# Substitutions in a minibinder against a Pseudomonas DUF7673 family protein

The binder covers a mostly helical surface of its target, a DUF7673 family protein from an unclassified Pseudomonas. This surface mixes aliphatic side chains with arginines, glutamates and threonines, and includes a few loop residues. The binder is a 67-residue minibinder with two helices. All structures and binding outcomes here come from computation, and none has been measured.

Target sequence: MIPYEAKPTPVHKTIVGEKIIAAIRILIRAATTGESDAEPVAAFLLAWHDPIVYGGFSIQDLWGMEESARNAAAILFAWISDNRATPQDLELELVFEAIGARWAN

Starting binder sequence: PTNEELARMNERQTVLALVETQLDIFDIKQLSSSKAARKEVARLSRELPNIVGQLKEAIRARKAAEQ

Predicted complex (target, then binder):
Amino acid sequence: MIPYEAKPTPVHKTIVGEKIIAAIRILIRAATTGESDAEPVAAFLLAWHDPIVYGGFSIQDLWGMEESARNAAAILFAWISDNRATPQDLELELVFEAIGARWAN
Amino acid sequence: PTNEELARMNERQTVLALVETQLDIFDIKQLSSSKAARKEVARLSRELPNIVGQLKEAIRARKAAEQ
């Protein structure tokens, strides 16, 4: 229970350029509509989203992705390295939980 | 296509609609704080509950088709 009235916190203003938005869209589409590369793409995204729940990502699984998804993953990974933010910080948690429901073991 | 294949297609389309809507909101907020931008964000945000409801139904239908 939060025992005090919280000061309104400014909405986390995550500055995400069009390049990163496009990369996220490519990866989410591959994870939801792809055929052979959907599983490794989902693993990449879920490891970013909540690795405690969904496990980590094997780097060799990049080889199971088609080129567009591999390139998008590299772009997003570099961005994540520089911007300590999760899908929840981007207000995308619902979509990532849907991916988790589809692909989780 | 089988009933399972149709259910999976509908779930995929619904997830994509959710993704596109949430990412459009995110993009607009980054580009502008104008009155027009706030109105468009509000419009898209009002669509989210309907899309979420559609996704919940699609997941239920897919799981039923898998039995």

Each candidate is made from the running best, initially the starting design, and compared with it. Substitutions always refer to the binder, and target residues are marked as such.

## 1. D24W/D27V

The D24W/D27V mutant should bind the target about as well as the running best. In helix 1, D24 forms a salt bridge with target R25, and D27 packs against target I21. W24 finds no steady partner and V27 only grazes those residues, while binder V19, F26 and Q30 gain packing. The salt bridge appears dispensable, or is offset by these gains. Neither substitution is kept.

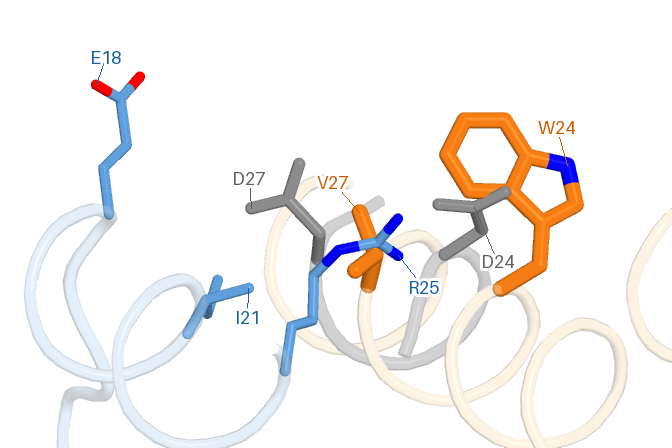
D24W and D27V near target E18, I21 and R25, with old side chains gray, new ones orange and target residues blue. Here and below, any dashes link polar atoms that lie close in one sampled model; the description keeps to bonds found in a majority of the models.

## 2. E20H/Q22L/L23F/D24M

Under E20H/Q22L/L23F/D24M, the interface is predicted to weaken, and the binder cannot be placed reliably. These helix 1 changes remove the acids that pair with target R25 and R29, and the amide that hydrogen-bonds to the backbone of target E91. They also enlarge L23, which lies against target R25 and L92. Lost polar anchoring is a plausible cause, and the set is discarded.

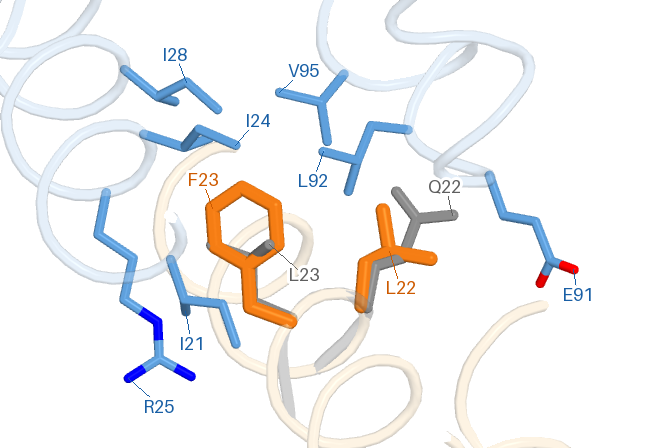
Q22L and L23F, laid onto the earlier design's pose, with target I21, I24, R25, I28, E91, L92 and V95.

## 3. E11I/Q30N

Following E11I/Q30N, this binder is expected to bind the target much more tightly. In helix 1, E11 has no steady contact, whereas I11 packs against target N105. The shorter N30 gives up the glutamine's hydrogen bonds to the backbone of target T14 and V16, and rests on target I21. Binder R8 gains a backbone bond to target N105, and V15 reaches target A98. The helix may be seated better, though neither substitution can be credited alone. This candidate becomes the running best.

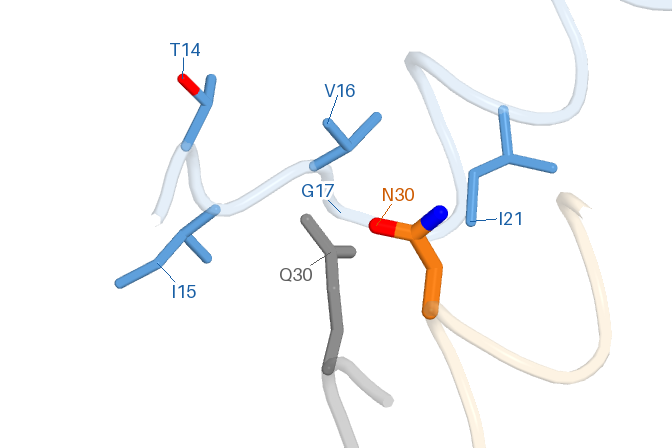
Q30N with target T14, I15, V16, G17 and I21.

## 4. D27L/L31F/V52T

The D27L/L31F/V52T variant looks, in prediction, like a far worse binder than the running best. D27, now salt-bridged to target R25, becomes a leucine that hardly reaches it. F31 adds target E18 to the leucine's contact with target I21, while T52 in helix 2 loses a faint contact with target L94. Several contacts with target N105 also disappear. The added aromatic packing does not seem to compensate, and the running best stands.

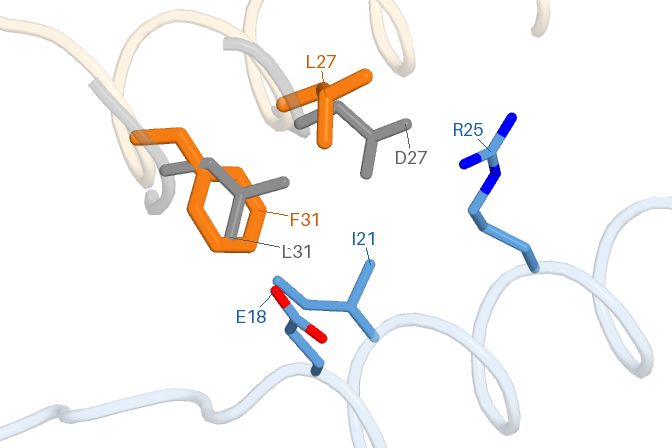
D27L and L31F with target E18, I21 and R25.

## 5. D27T/N30A/K35P

The D27T/N30A/K35P mutant should bind much as the running best does. T27 replaces the salt bridge to target R25 with a hydrogen bond and also packs against target I21, a pairing suited to threonine's hydroxyl and methyl groups. A30 preserves the asparagine's contact with target I21, and position 35 in helix 2 makes no steady contact either way. The substitutions are not carried forward.

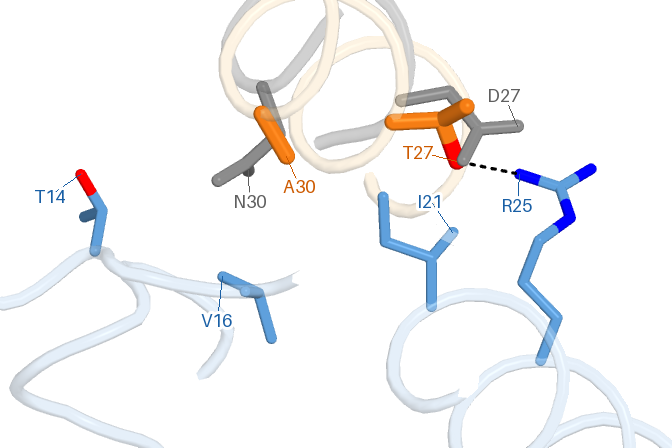
D27T and N30A with target T14, V16, I21 and R25.

## 6. L23E/F26T/L55V

Under L23E/F26T/L55V, the modelled interface becomes far weaker, with no dependable pose. In the running best, L23 lies against target R25 and I28, F26 covers target I21, I24 and L92, and L55 in helix 2 meets target A98. Charging the first and shrinking the others probably strips hydrophobic cover from the site. The candidate is dropped.

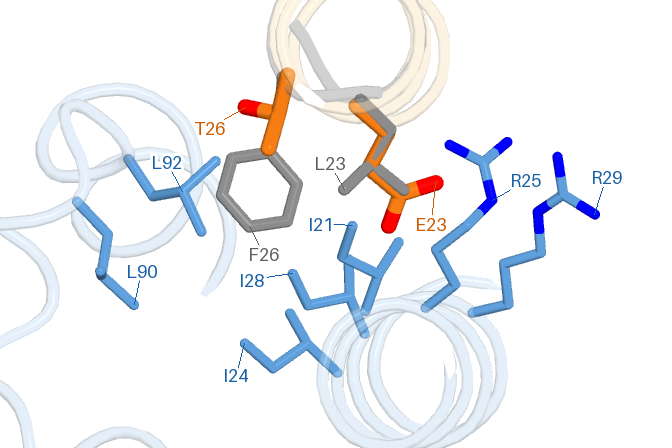
L23E and F26T, laid onto the earlier design's pose, with target I21, I24, R25, I28, R29, L90 and L92.

## 7. R8S/R12E/E20D/L48I

Following R8S/R12E/E20D/L48I, binding is predicted to be much looser, and no pose can be trusted. Beforehand, R8 bonds to the backbone of target N105, R12 pairs with target E35, E20 pairs with target R29, and L48 brushes target L94. Reversing the charge at position 12 could relieve repulsion from target R102, but also places an acid near target E35. The individual effects cannot be separated, and nothing is retained.

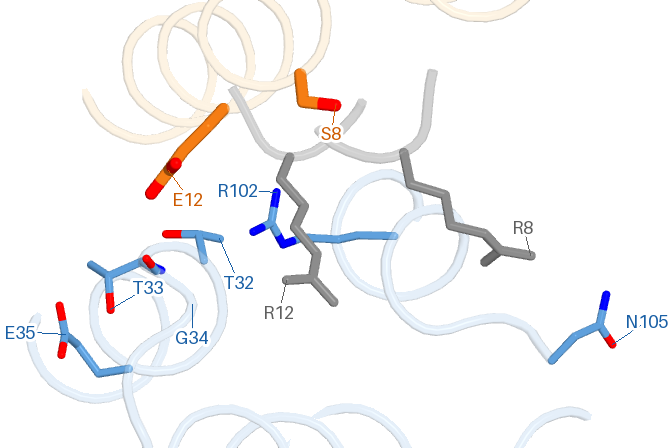
R8S and R12E with target T32, T33, G34, E35, R102 and N105.

## 8. V15S/D27T/I59K

The V15S/D27T/I59K variant is computed to be a better binder than the running best. T27 again trades the salt bridge for a hydrogen bond to target R25 and packing on target I21. S15 gives up the valine's contacts with target T32, A98 and R102, and K59 in helix 2 leaves target N105. Meanwhile, binder V19 gains target T32 and V95, and Q22 gains target L92.

Closer packing along the middle of helix 1 may outweigh the losses. D27T also appears in the neutral candidate 5, so it cannot be assumed to explain the gain. All three substitutions enter the running best.

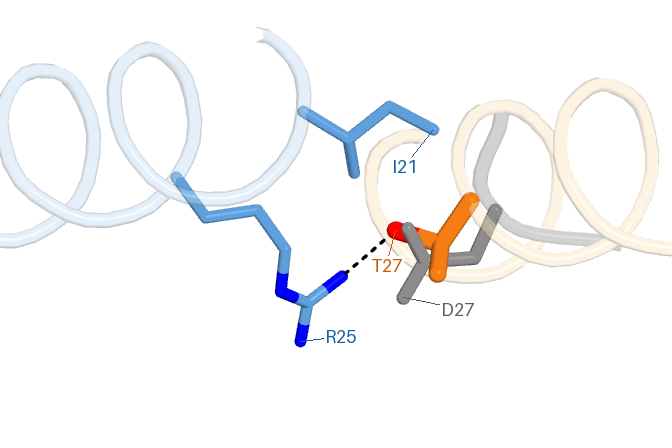
D27T with target I21 and R25.

## 9. L16H/K29G/V52T

The L16H/K29G/V52T mutant should bind far less avidly than the running best. L16 packs against target T32, whereas H16 only skims target T33. G29 forfeits the lysine's salt bridge to target E91 and may loosen helix 1, since glycine favors helices poorly. T52 does pack against target L94, but binder Q22 loses its bonds to the backbone of target L94 and V95. The set is discarded.

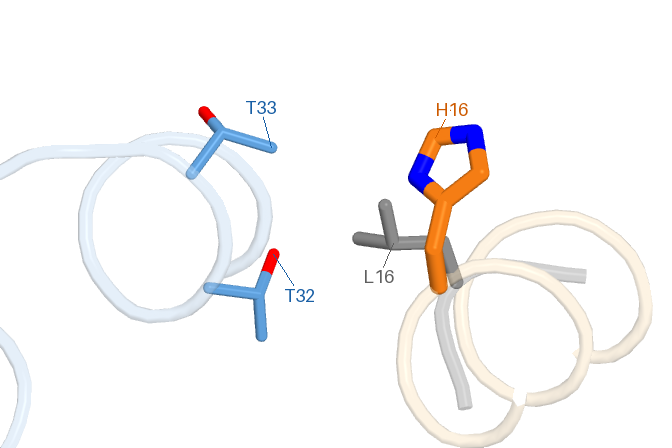
L16H with target T32 and T33.

## 10. T14V/D24N/A37G/S45T

Under T14V/D24N/A37G/S45T, the interface is expected to become much weaker. N24 turns the salt bridge with target R25 into a hydrogen bond, and the other positions have no steady target contact before or after. Binder L16, L18 and Q22 nevertheless lose packing. Direct contacts explain little here; glycine and β-branched residues may disturb the helices. The running best is unchanged.

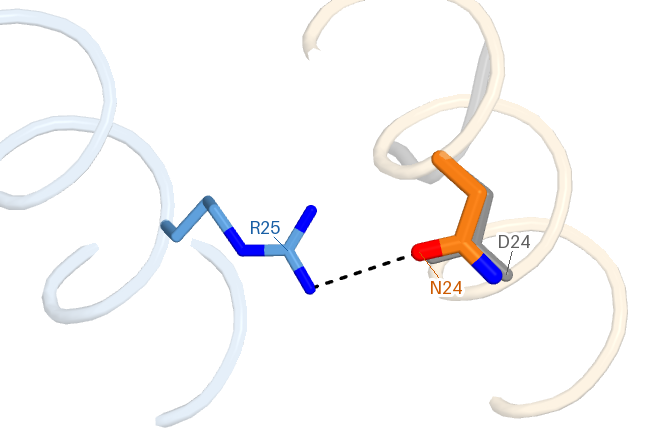
D24N with target R25.

## 11. E4A/I11E/Q22N/D24N

Following E4A/I11E/Q22N/D24N, this binder is predicted to bind more tightly. Positions 4 and 11 make no steady contact before or after. N22 retains the hydrogen bond to the backbone of target E91 and the packing on target V95, but sheds the glutamine's other contacts. N24 gives up the salt bridge and scarcely meets target R25.

The contacts do not account for the gain. D24N also occurs in candidate 10, which suggests that the accompanying substitutions matter. This becomes the running best, with position 11 back to its original glutamate.

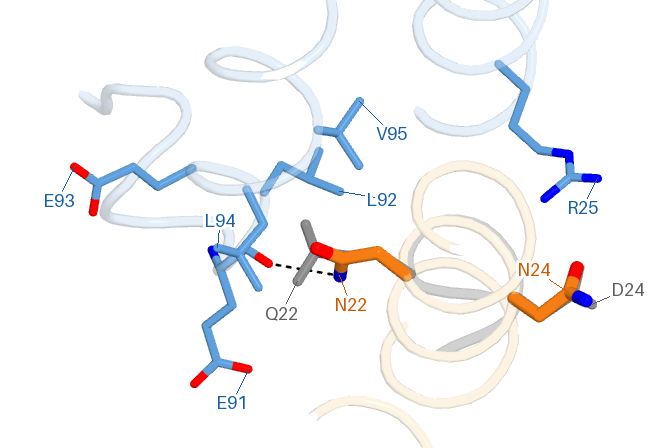
Q22N and D24N with target R25, E91, L92, E93, L94 and V95.

## 12. L16F/N24W/L31F

The L16F/N24W/L31F variant looks like a much poorer binder in the model. F16 shifts from target T32 to T33, W24 remains marginal to target R25, and F31 meets target E18 and I21 just as the leucine does. Binder R12 and N22 lose their bonds to the target backbone, and L18 leaves target L94. The added bulk may displace helix 1, and none of it is kept.

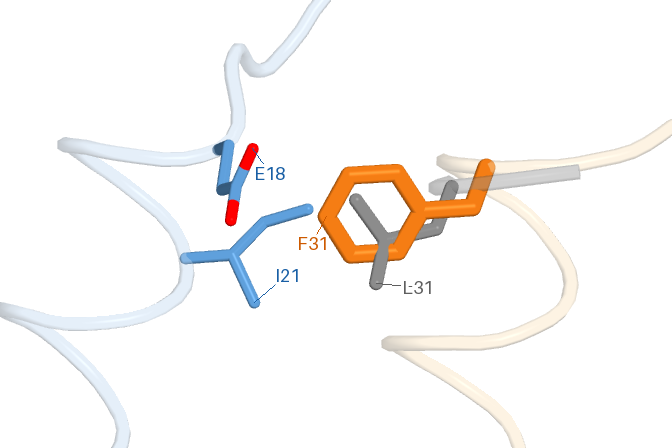
L31F with target E18 and I21.

## 13. R12E/E20D/N30V

The R12E/E20D/N30V mutant should bind the target much less avidly. E12 forms a salt bridge with target R102 but loses the arginine's hydrogen bond to the backbone of target T32. D20 still pairs with target R29, and V30 still packs against target V16 and I21. Binder L16 and V19 both lose target T32, suggesting that contact there matters more than the new charge pair. The candidate is dropped.

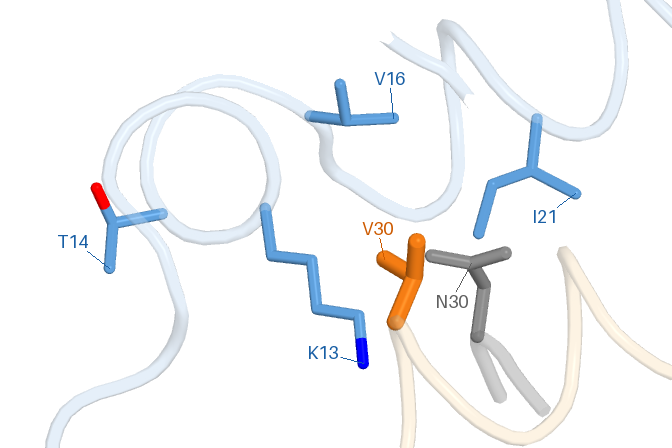
N30V with target K13, T14, V16 and I21.

## 14. R12T/N22H/F26W

Under R12T/N22H/F26W, the computed interface becomes weaker. T12 loses the bond to target T32. H22 keeps the asparagine's contacts and adds target L94, while W26 stays on target I21, I24 and L92 and hydrogen-bonds to the backbone of target L90. However, binder T27 leaves target I21, and K29 loses its salt bridge. The larger rings may shift neighboring contacts, and the running best stands.

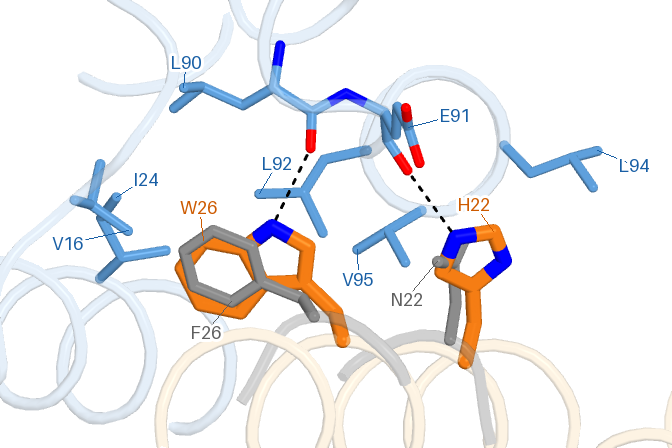
N22H and F26W with target V16, I24, L90, E91, L92, L94 and V95.

## 15. R12K/L16F/L31E

Following R12K/L16F/L31E, this binder is expected to bind less tightly. K12 preserves the positive charge but not the bond to target T32, which may need arginine's longer reach and guanidinium group. F16 touches both target T32 and T33. E31 largely abandons the leucine's packing on target E18 and I21, possibly because it brings like charges together. These substitutions are not kept.

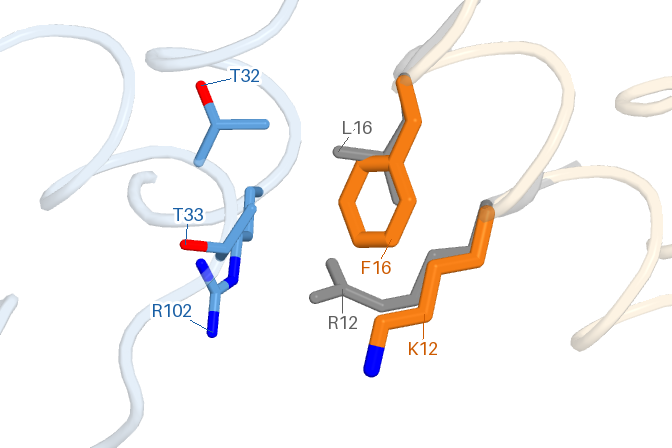
R12K and L16F with target T32, T33 and R102.

## 16. L16M/F26M/K29L

The L16M/F26M/K29L variant is predicted to be a far worse binder, and its placement is uncertain. Flexible methionines replace L16, which rests on target T32, and F26, which spans target I21, I24, L90 and L92. L29 cannot form the lysine's salt bridge with target E91. Hydrophobicity alone seems a poor replacement for shape and charge pairing, and the set is discarded.

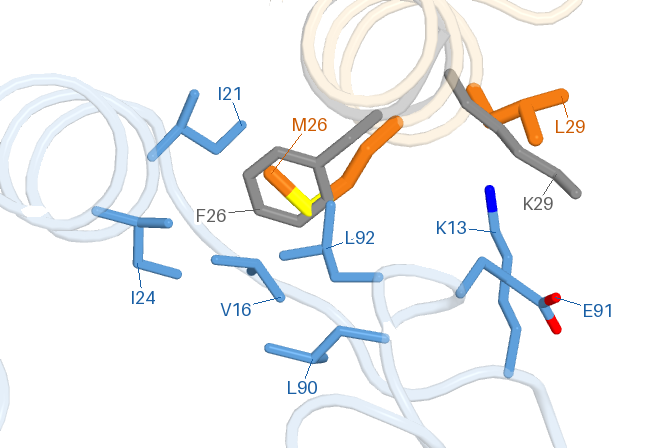
F26M and K29L with target K13, V16, I21, I24, L90, E91 and L92.

## 17. F26V/T27Q/V52W

The F26V/T27Q/V52W mutant should bind far less avidly than the running best. V26 touches target E91 and L92 but leaves target I21, I24 and L90. Q27 reproduces the threonine's contacts, and W52 packs against target L94, which binder L18 loses. Binder R12 and L16 move from target T32 to T33. Losing the ring at position 26 is a plausible contributor, and the running best is retained.

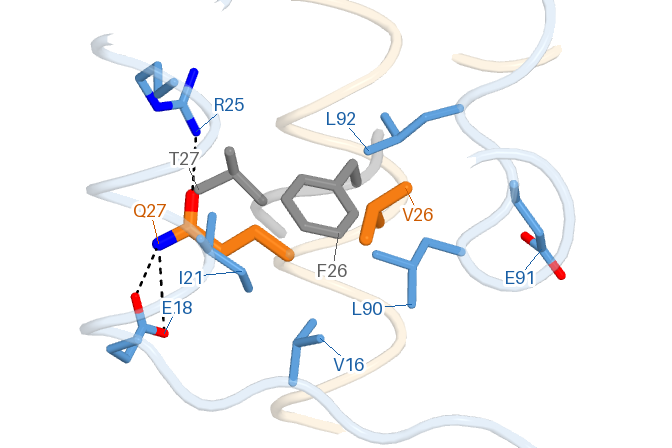
F26V and T27Q with target V16, E18, I21, R25, L90, E91 and L92.

## The resulting design

The best design overall is candidate 11, which differs from the start by E4A/V15S/Q22N/D24N/D27T/Q30N/I59K. It is predicted to bind far better than the starting design, with a confidently modelled interface.

Final binder sequence: PTNAELARMNERQTSLALVETNLNIFTIKNLSSSKAARKEVARLSRELPNIVGQLKEAKRARKAAEQ

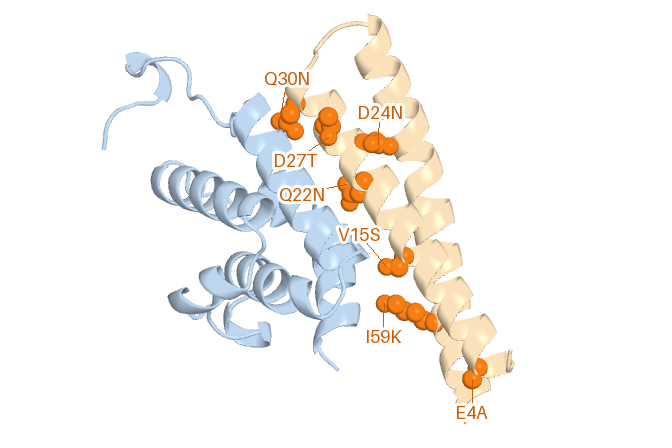
The whole final complex, with the target pale blue, the binder pale orange and side chains that differ from the start as orange spheres.

## What the target wants from a binder

Every candidate combines substitutions, so preferences at single positions are inferences. The predictions favor an interface carried by helix 1, with phenylalanine at binder position 26 covering target I21, I24, L90 and L92. Aliphatic side chains supply much of the remaining packing: L16 and V19 on target T32, L23 on target I28, L31 on target E18 and I21, and L18 with helix 2's L48 on target L94.

Around this core, the predictions favor binder R12 bonding to the backbone of target T32, E20 pairing with target R29, and K29 pairing with target E91. An amide at position 22 suits the backbone of target E91, while small residues such as T27 and N30 sit well against target I21. Target R25 does not appear to require an acidic partner.

The predictions disfavor replacing R12, L16, E20, L23, F26, K29, L31 or V52, since every candidate that does so fares worse. They also argue against combining bulky substitutions or placing glycine in the helices, and an added contact is no assurance of better predicted binding.